# Substitutions in a nanobody against a Sel1 repeat protein

The starting design was a 119-residue nanobody (VHH), modelled against a largely helical surface of a Sel1 repeat family protein from Plectus sambesii.

Target sequence: MYGMGKGVPQSDEEAVKWSRKAAEQGYAEAQFIMGMMYQEGKGVPQSDEEAVKWYKKAAGQGLAEAQANLGVMYQNGQGVPRSDEEAVKWYKKAAGQGLAEAQAYLALINMEKPGDQ

Starting nanobody: EVQLVESGGGLVQPGGSLRLSCAASGRISSDYYIGWFRQAPGQEREFVALIKLATGKTDYSDSAKGRFTISRDNAKNTVYLQMNSLKPEDTGVYFCAAIDNIYRPDNYWGQGTQVTVSS

Here is the predicted structure of the unmutated complex.
């Protein structure tokens, strides 16, 4: 395994296997990884609904990156009904933990409001 | 892929001015936003300013309002941060980032440029 130097399909499937095991044990970072793998369809069939389920678990444990990604899913209506209100709620949690990307996403939503055009 | 290079940092006295540049290369769409962020030693990175490349519309953090101006030159794929009335608390590494209009987590970051405000 070490020294094979590849991101081949077998590697993605193996990464999912290990990440799922850790995610099922409640490790927030592994839950976040599972969300990303479902969102991108890496090692599993692509599914926004599954991505959201995993992001919700990691975000519920306070992982700022998962909170920001969950906000993105709500903002785009990916795997959940579109909701800027829910997106802002999750972005505020991530920004409150100092995640600079979430601060920028809040500014972006404000700039995209119809009355600001 | 997008690459961002910051420049224009340096040592300046309180009350002074600096102009930072963020040069973008690669496949950057006018739908992107460019943001400036900063990080002081021992502190979390914080948002400073944001500009939409397509429209020039801007937003600022409370600490930047009235002192800093973000602007763009789309022909040069460059975004600027004019920083006036600099204070010691503005000291830090300043980063630019390209933020996708579709709100994906795959933002692109520069390497940063050091700004030091001290007498």
């Amino acid at each position: 395994m070490y020294g094979m130097g590849k991101g081949v399909p077998q590697s993605d499937e193996e990464a999912v296997k290990w990440s799922r095991k850790a995610a099922e044990q409640g490790y927030a970072e592994a839950q976040f990884i599972m969300g990303m793998m479902y969102q991108e369809g890496k090692g599993v069939p692509q599914s926004d609904e599954e991505a959201v389920k995993w992001y919700k678990k990691a975000a519920g444990q306070g992982l700022a990156e998962a909170q920001a990604n969950l906000g993105v899913m709500y903002q785009n209506g990916q795997g959940v009904p579109r909701s800027d209100e829910e997106a802002v709620k999750w972005y505020k949690k991530a920004a409150g933990q100092g995640l600079a990307e979430a601060q920028a996403y809040l500014a972006l939503i404000n700039m995209e409001k119809p009355g600001d055009q | 892929e997008v690459q961002l290079v910051e420049s224009g940092g340096g040592l300046v006295q309180p009350g002074g001015s600096l102009r930072l540049s963020c040069a973008a290369s690669g496949r950057i769409s006018s739908d992107y936003y460019i943001g400036w962020f900063r990080q002081a030693p021992g502190q979390e990175r914080e948002f400073v300013a944001l500009i939409k490349l397509a429209t020039g519309k801007t937003d600022y953090s409370d600490s930047a309002k009235g002192r800093f101006t973000i602007s763009r030159d789309n022909a040069k794929n460059t975004v600027y941060l004019q920083m006036n009335s600099l204070k010691p608390e503005d000291t830090g590494v300043y980063f630019c980032a390209a933020i996708d209009n579709i709100y994906r987590p795959d933002n692109y970051w520069g390497q940063g440029t050091q700004v030091t405000v001290s007498s």

All structures and binding effects described here were predicted, not measured. Residues are numbered sequentially along each chain, not by an antibody scheme.

The nanobody's framework residues Phe37, Arg45 and Phe47 covered target Ala100, Gln103, Ala104 and Ala107. Further along that helix, Tyr33 of the first binding loop (CDR1) and Leu50 of CDR2 lay against target Leu108 and Met111, while Tyr33 and Lys52 made polar contacts with target Glu112. In CDR3, Asn107 hydrogen-bonded to target Tyr105.

Each mutant was compared with the parent sequence, meaning the best design up to that point.

## L50R and Y103N

L50R in CDR2 with Y103N in CDR3 was predicted to impair binding severely, and the mutant was discarded. Leu50 had rested on target Ala107, Leu108 and Met111, whereas Tyr103 only grazed the target. No reliable complex emerged, but burying a charge in that nonpolar patch was a plausible cause.

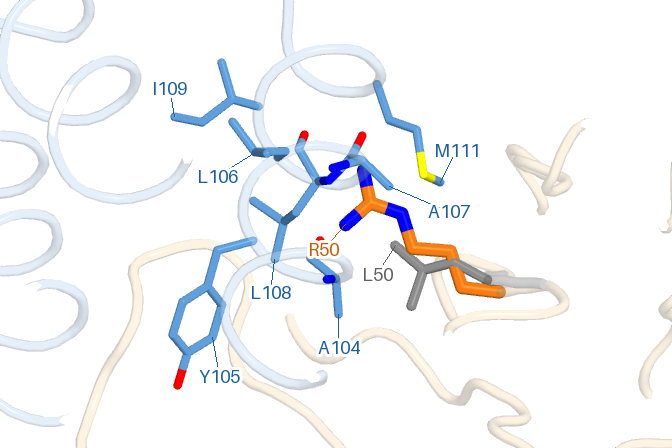
L50R is overlaid on the parent's pose near target Ala107, Leu108 and Met111, with the old side chain gray, the new one orange and target residues blue. Throughout, dashed lines are the polar contacts of just the one model drawn; the text follows the consensus of the predictions, so the two can differ.

## D59W and P105T

With D59W in CDR2 and P105T in CDR3, the modelled interface deteriorated, so neither was kept. Asp59 had touched target Ala107, and Pro105 had brushed target Tyr105. Tryptophan may have been too bulky, although the mutant could not be placed with confidence.

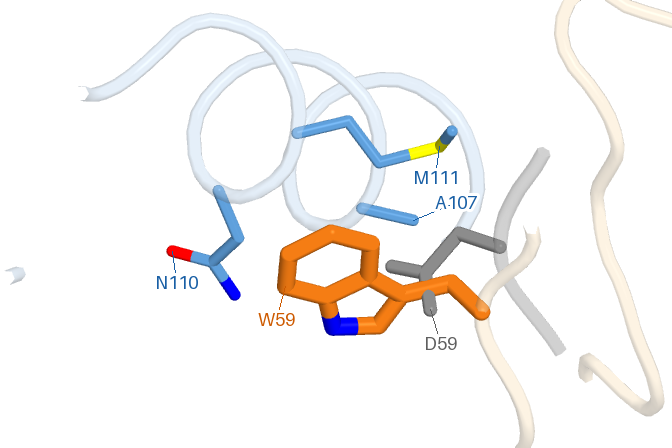
D59W is shown beside target Ala107, Asn110 and Met111.

## Y33T and L50M

Combining Y33T and L50M was predicted to impair binding, and the parent sequence stayed. Both original residues had covered target Leu108 and Met111. The new arrangement was uncertain, but threonine probably lacked the reach to replace the ring or its hydrogen bond to target Glu112.

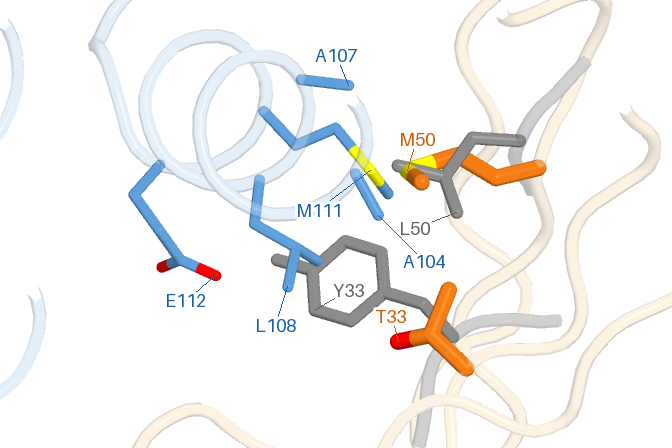
Y33T and L50M are shown with target Leu108, Met111 and Glu112.

## L50S and I51R

The modelled interface deteriorated sharply with L50S and I51R in CDR2, and both were dropped. No dependable pose was found. Small, polar serine may have uncovered the hydrophobic patch beneath Leu50. Ile51 had no consistent target contact, so arginine there might instead have disturbed the nanobody's own packing.

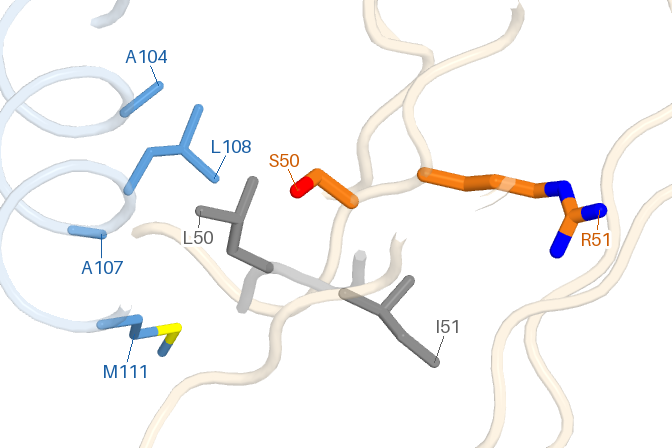
L50S and I51R appear near target Ala107, Leu108 and Met111.

## Y33L and Y103Q

Y33L with Y103Q was predicted to impair binding and was not retained. Leucine preserved the hydrophobic character of Tyr33 but lacked the flat ring that had met target Leu108 and Met111. Shape may therefore have mattered, though the pose was uncertain and Y103Q could have contributed.

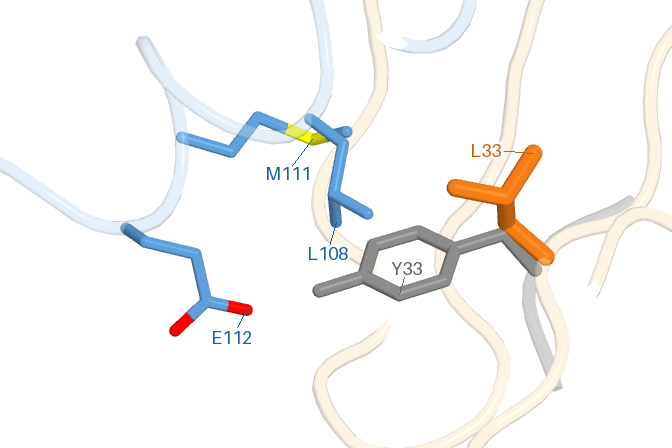
Y33L is shown against target Leu108, Met111 and Glu112.

## D100S and P105S

The CDR3 substitutions D100S and P105S were predicted to improve binding greatly, and this mutant became the parent sequence. Asp100 had lacked a stable partner, whereas Ser100 made a backbone hydrogen bond with target Tyr105. Position 105 traded a faint contact with that tyrosine for one with target Glu40.

Their neighbours also engaged: Asn101 formed a backbone hydrogen bond with target Asn76, and Arg104 bonded to target Asn69 and leaned on target Glu101. Tyr33 and Lys57 lost some packing. Removing a charge and a rigid proline may have let the loop settle onto the target, but the two effects could not be separated.

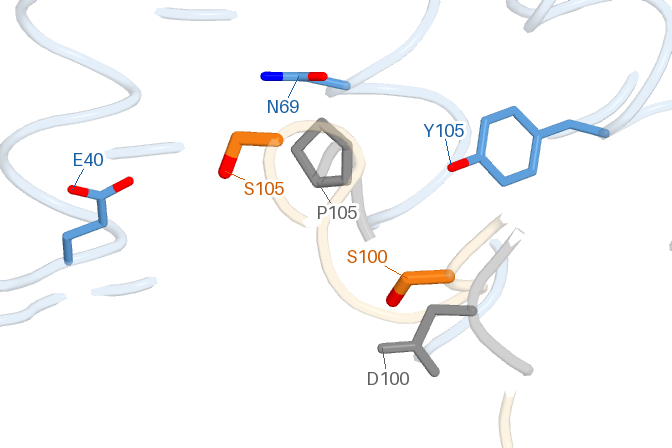
D100S and P105S are shown with target Glu40, Asn69 and Tyr105.

## K57R and Y103N

The modelled interface improved with K57R in CDR2 and Y103N in CDR3, and both were carried forward. Lys57 had scarcely reached target Met111; the longer arginine lay against it and hydrogen-bonded to its backbone. Asn103 kept only light contacts where Tyr103 had rested on target Gln39. The contacts suggested a gain at position 57, but no mutant isolated it.

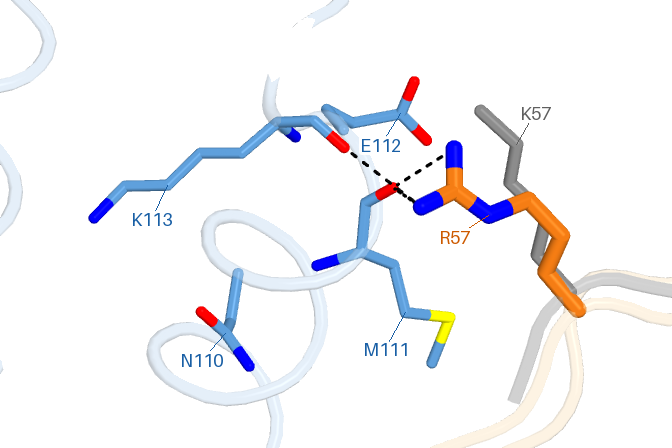
K57R appears beside target Asn110, Met111 and Glu112.

## Y33R and I99H

Y33R with the CDR3 substitution I99H was predicted to impair binding severely and was rejected. Tyr33 had covered target Leu108 and Met111, and Ile99 had met target Tyr105. More polar side chains probably suited these surfaces poorly, although no trustworthy pose was available to confirm it.

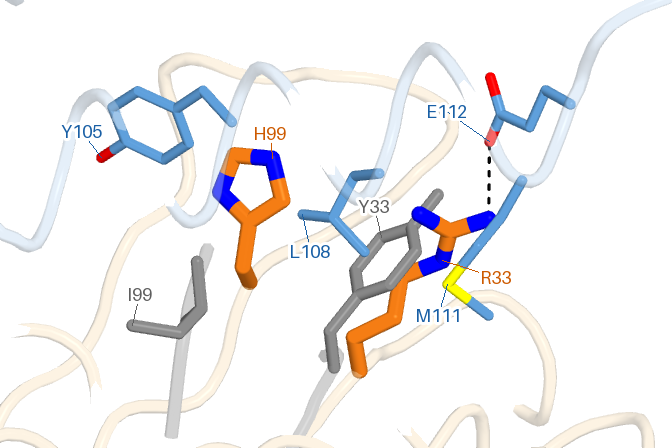
Y33R and I99H are shown with target Tyr105, Leu108, Met111 and Glu112.

## Y33F and N107D

Under Y33F and N107D, the modelled interface deteriorated markedly, leaving the parent sequence in place. Phe33 preserved the ring packing but lost the hydrogen bond to target Glu112. Asn107 had bonded to target Glu101 and Tyr105, and Asp107 held only the tyrosine. Ser100 and Arg104 also lost contacts, suggesting that repulsion from target Glu101 had shifted CDR3.

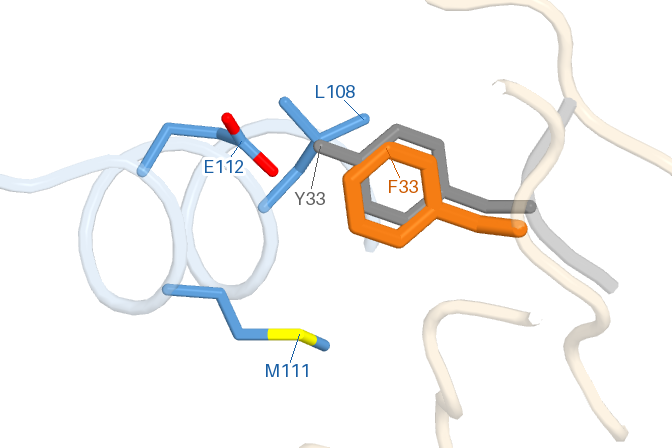
Y33F is shown beside target Leu108, Met111 and Glu112.

## N101R and R104P

N101R and R104P in CDR3 left predicted binding about the same and were not adopted. Arg101 kept the backbone bond to target Asn76 but lost the packing against target Leu108. Pro104 gave up arginine's salt bridge to target Glu101 and hydrogen bond to target Asn69. Its contact with target Val72, and a new bond from Ser105 to target Asn69, may have compensated.

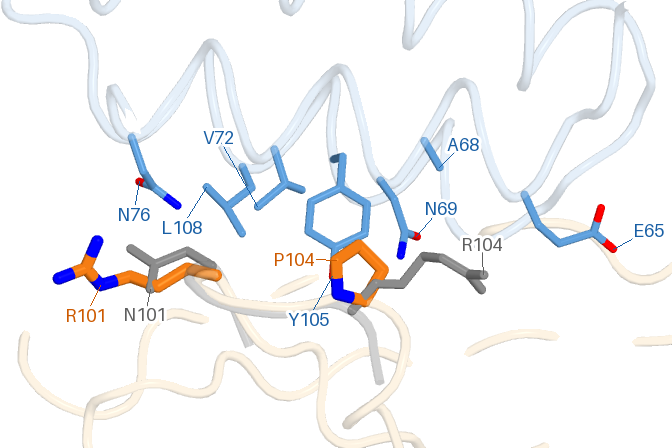
N101R and R104P appear among target Asn69, Val72, Asn76 and Tyr105.

## L50A and D59E

Together, L50A and D59E were predicted to impair binding, so both were set aside. Leu50 had spanned target Ala104, Ala107, Leu108 and Met111, while alanine hardly reached the last two. Glu59 kept aspartate's packing but lost its hydrogen bond to target Asn110. Either loss could have mattered.

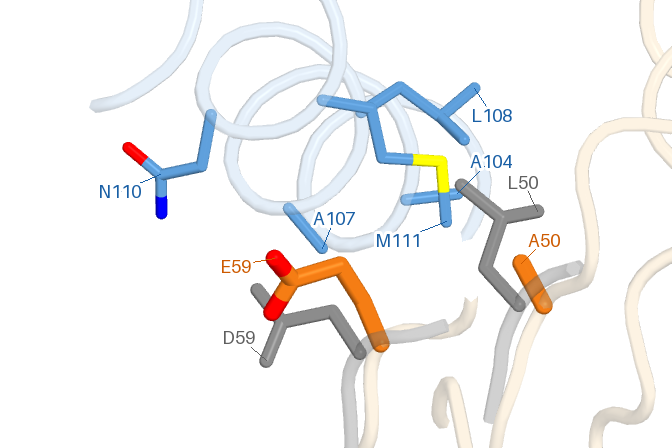
L50A and D59E are shown with target Ala107, Leu108, Asn110 and Met111.

## Y33F and L50Y

The modelled interface deteriorated greatly with Y33F and L50Y, and the mutant was discarded. Its binding geometry was unresolved. Both positions had faced target Leu108 and Met111, where a second aromatic ring may have crowded the space that leucine filled.

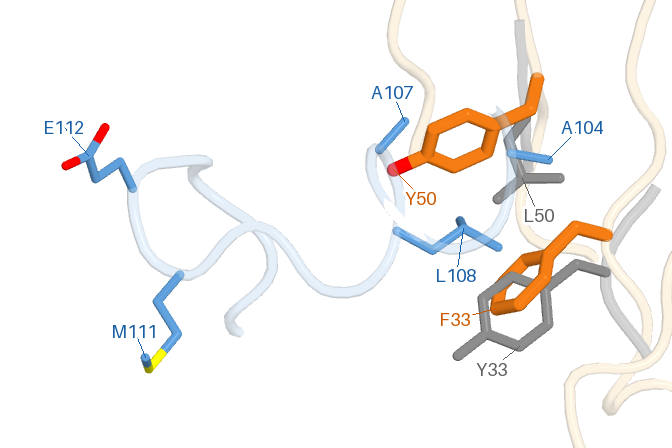
Y33F and L50Y appear near target Ala107, Leu108 and Met111.

## N101R and D106R

N101R paired with D106R in CDR3 was predicted to improve binding, giving a new parent sequence. Arg101 kept asparagine's contacts and added a hydrogen bond to target Asn76 and a salt bridge to target Glu112, although it approached the like charge of target Arg82 and Lys52 lost its own bridge.

Asp106 had made no lasting contact, whereas Arg106 paired with target Glu40, which also gained a hydrogen bond from Asn103. Positive charge appeared to suit these acidic sites, though neither substitution was tested alone.

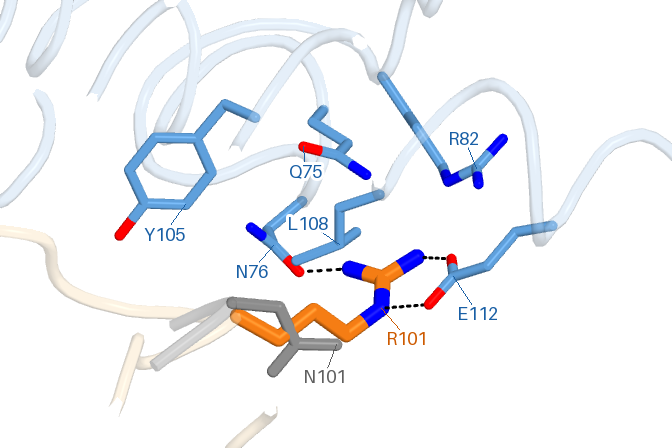
N101R is shown with target Asn76, Arg82, Leu108 and Glu112.

## Y33F and I102T

Predicted binding was essentially unchanged by Y33F with the CDR3 substitution I102T, and the parent sequence was retained. Thr102 preserved isoleucine's backbone bond to target Gln78. Phe33 still covered target Leu108 and Met111 but lost the bond to target Glu112, which paired with Lys52 again. The tyrosine hydroxyl thus seemed dispensable in this setting.

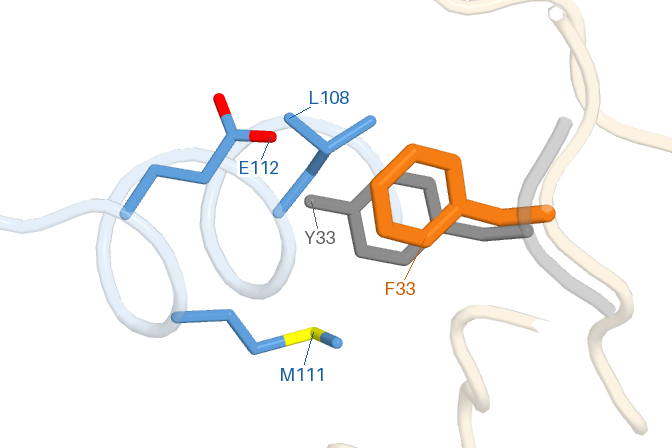
Y33F appears with target Leu108, Met111 and Glu112.

## I99F and I102V

I99F and I102V were predicted to impair binding strongly and were dropped. Phe99 met target Glu101 and Ala104 instead of Tyr105, and the backbone bond at position 102 moved from target Gln78 to Asn76. Arg101 and Asn103 lost hydrogen bonds, so the larger ring may have displaced the loop.

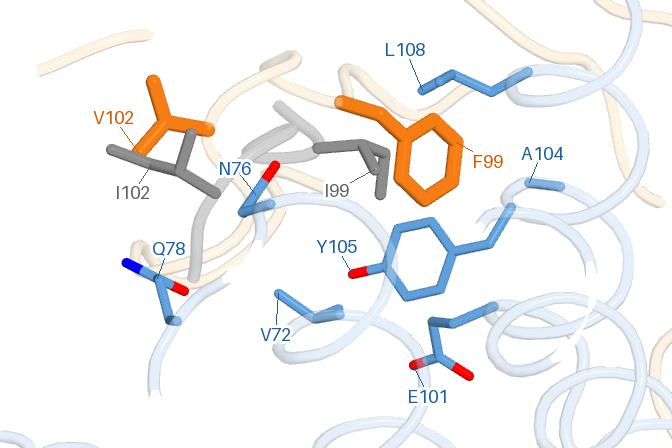
I99F and I102V are shown among target Asn76, Gln78, Glu101, Ala104 and Tyr105.

## Y33F and S105Y

With Y33F and S105Y, the modelled interface deteriorated sharply, and neither was kept. Phe33 again lost the bond to target Glu112. The new tyrosine pressed against target Met36, which serine had only skimmed, and Arg104 shifted from target Glu101 toward Glu65 and Ala68. Since this parent had tolerated Y33F alongside I102T, bulk at position 105 was the likelier cause.

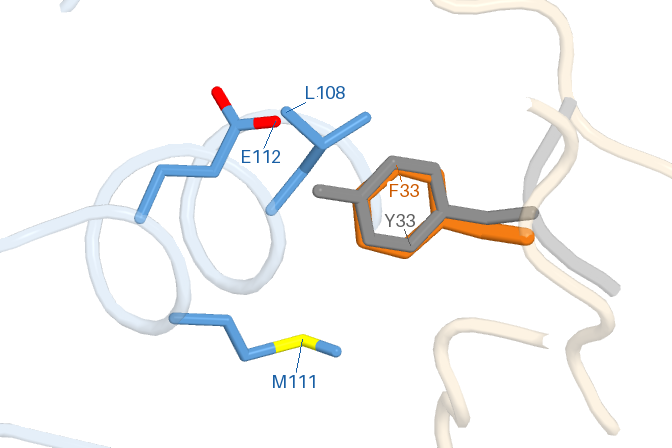
Y33F is drawn next to target Leu108, Met111 and Glu112.

## R101N and N107K

The reversion R101N, combined with N107K, was predicted to impair binding severely and was rejected. Asn101 lost arginine's bonds to target Asn76 and Glu112. Lys107 still bonded to target Tyr105 but no longer to target Glu101, despite its complementary charge. Backbone bonds at Ser100 and Ile102 also disappeared, suggesting a broad loosening of CDR3.

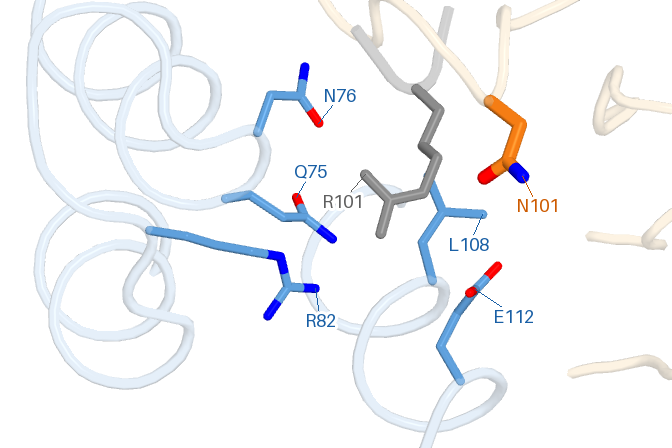
R101N is shown near target Asn76, Arg82, Leu108 and Glu112.

## I99Q and R104S

The modelled interface deteriorated greatly with I99Q and R104S, so the parent sequence stood. Both original residues had lain against target Tyr105, and Arg104 had also bonded to target Asn69 and Glu101. No convincing pose emerged. Because a mutant with Pro104 had been tolerated, lost nonpolar packing may have mattered more than lost charge.

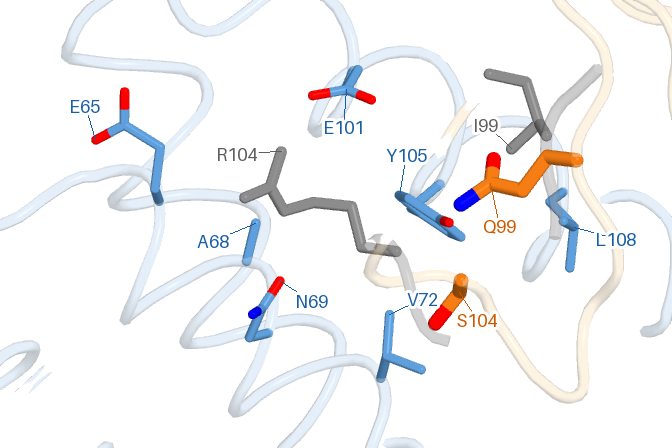
I99Q and R104S are overlaid on the parent's pose near target Asn69, Glu101 and Tyr105.

## The final design and the target's preferences

The best design carried K57R, D100S, N101R, Y103N, P105S and D106R. Its interface was modelled with confidence, and it was predicted to bind far better than the starting nanobody.

Final sequence: EVQLVESGGGLVQPGGSLRLSCAASGRISSDYYIGWFRQAPGQEREFVALIKLATGRTDYSDSAKGRFTISRDNAKNTVYLQMNSLKPEDTGVYFCAAISRINRSRNYWGQGTQVTVSS

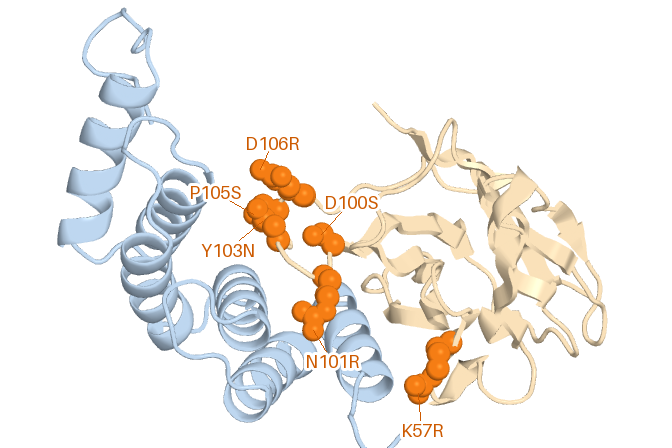
The final complex is shown with the target pale blue, the nanobody pale orange and the substituted side chains as orange spheres.

The predictions favored a closely fitted hydrophobic face against the target helix bearing Ala104, Ala107, Leu108 and Met111. The nanobody supplied this through Phe37, Phe47, Leu50 and an aromatic ring at position 33, with Arg57 reaching target Met111 and Asp116 at the edge.

In CDR3, they favored Ile99 against target Tyr105, small serines at positions 100 and 105, and neutral Asn107 bonding to target Glu101 and Tyr105. Arginines at 101, 104 and 106 complemented target Glu112, Glu101 and Glu40, respectively.

They disfavored replacing Leu50 or Ile99, removing the ring at 33, adding bulk at 59 or 105, and placing either charge at 107. Because substitutions always came in pairs, these preferences for individual positions remained inferences.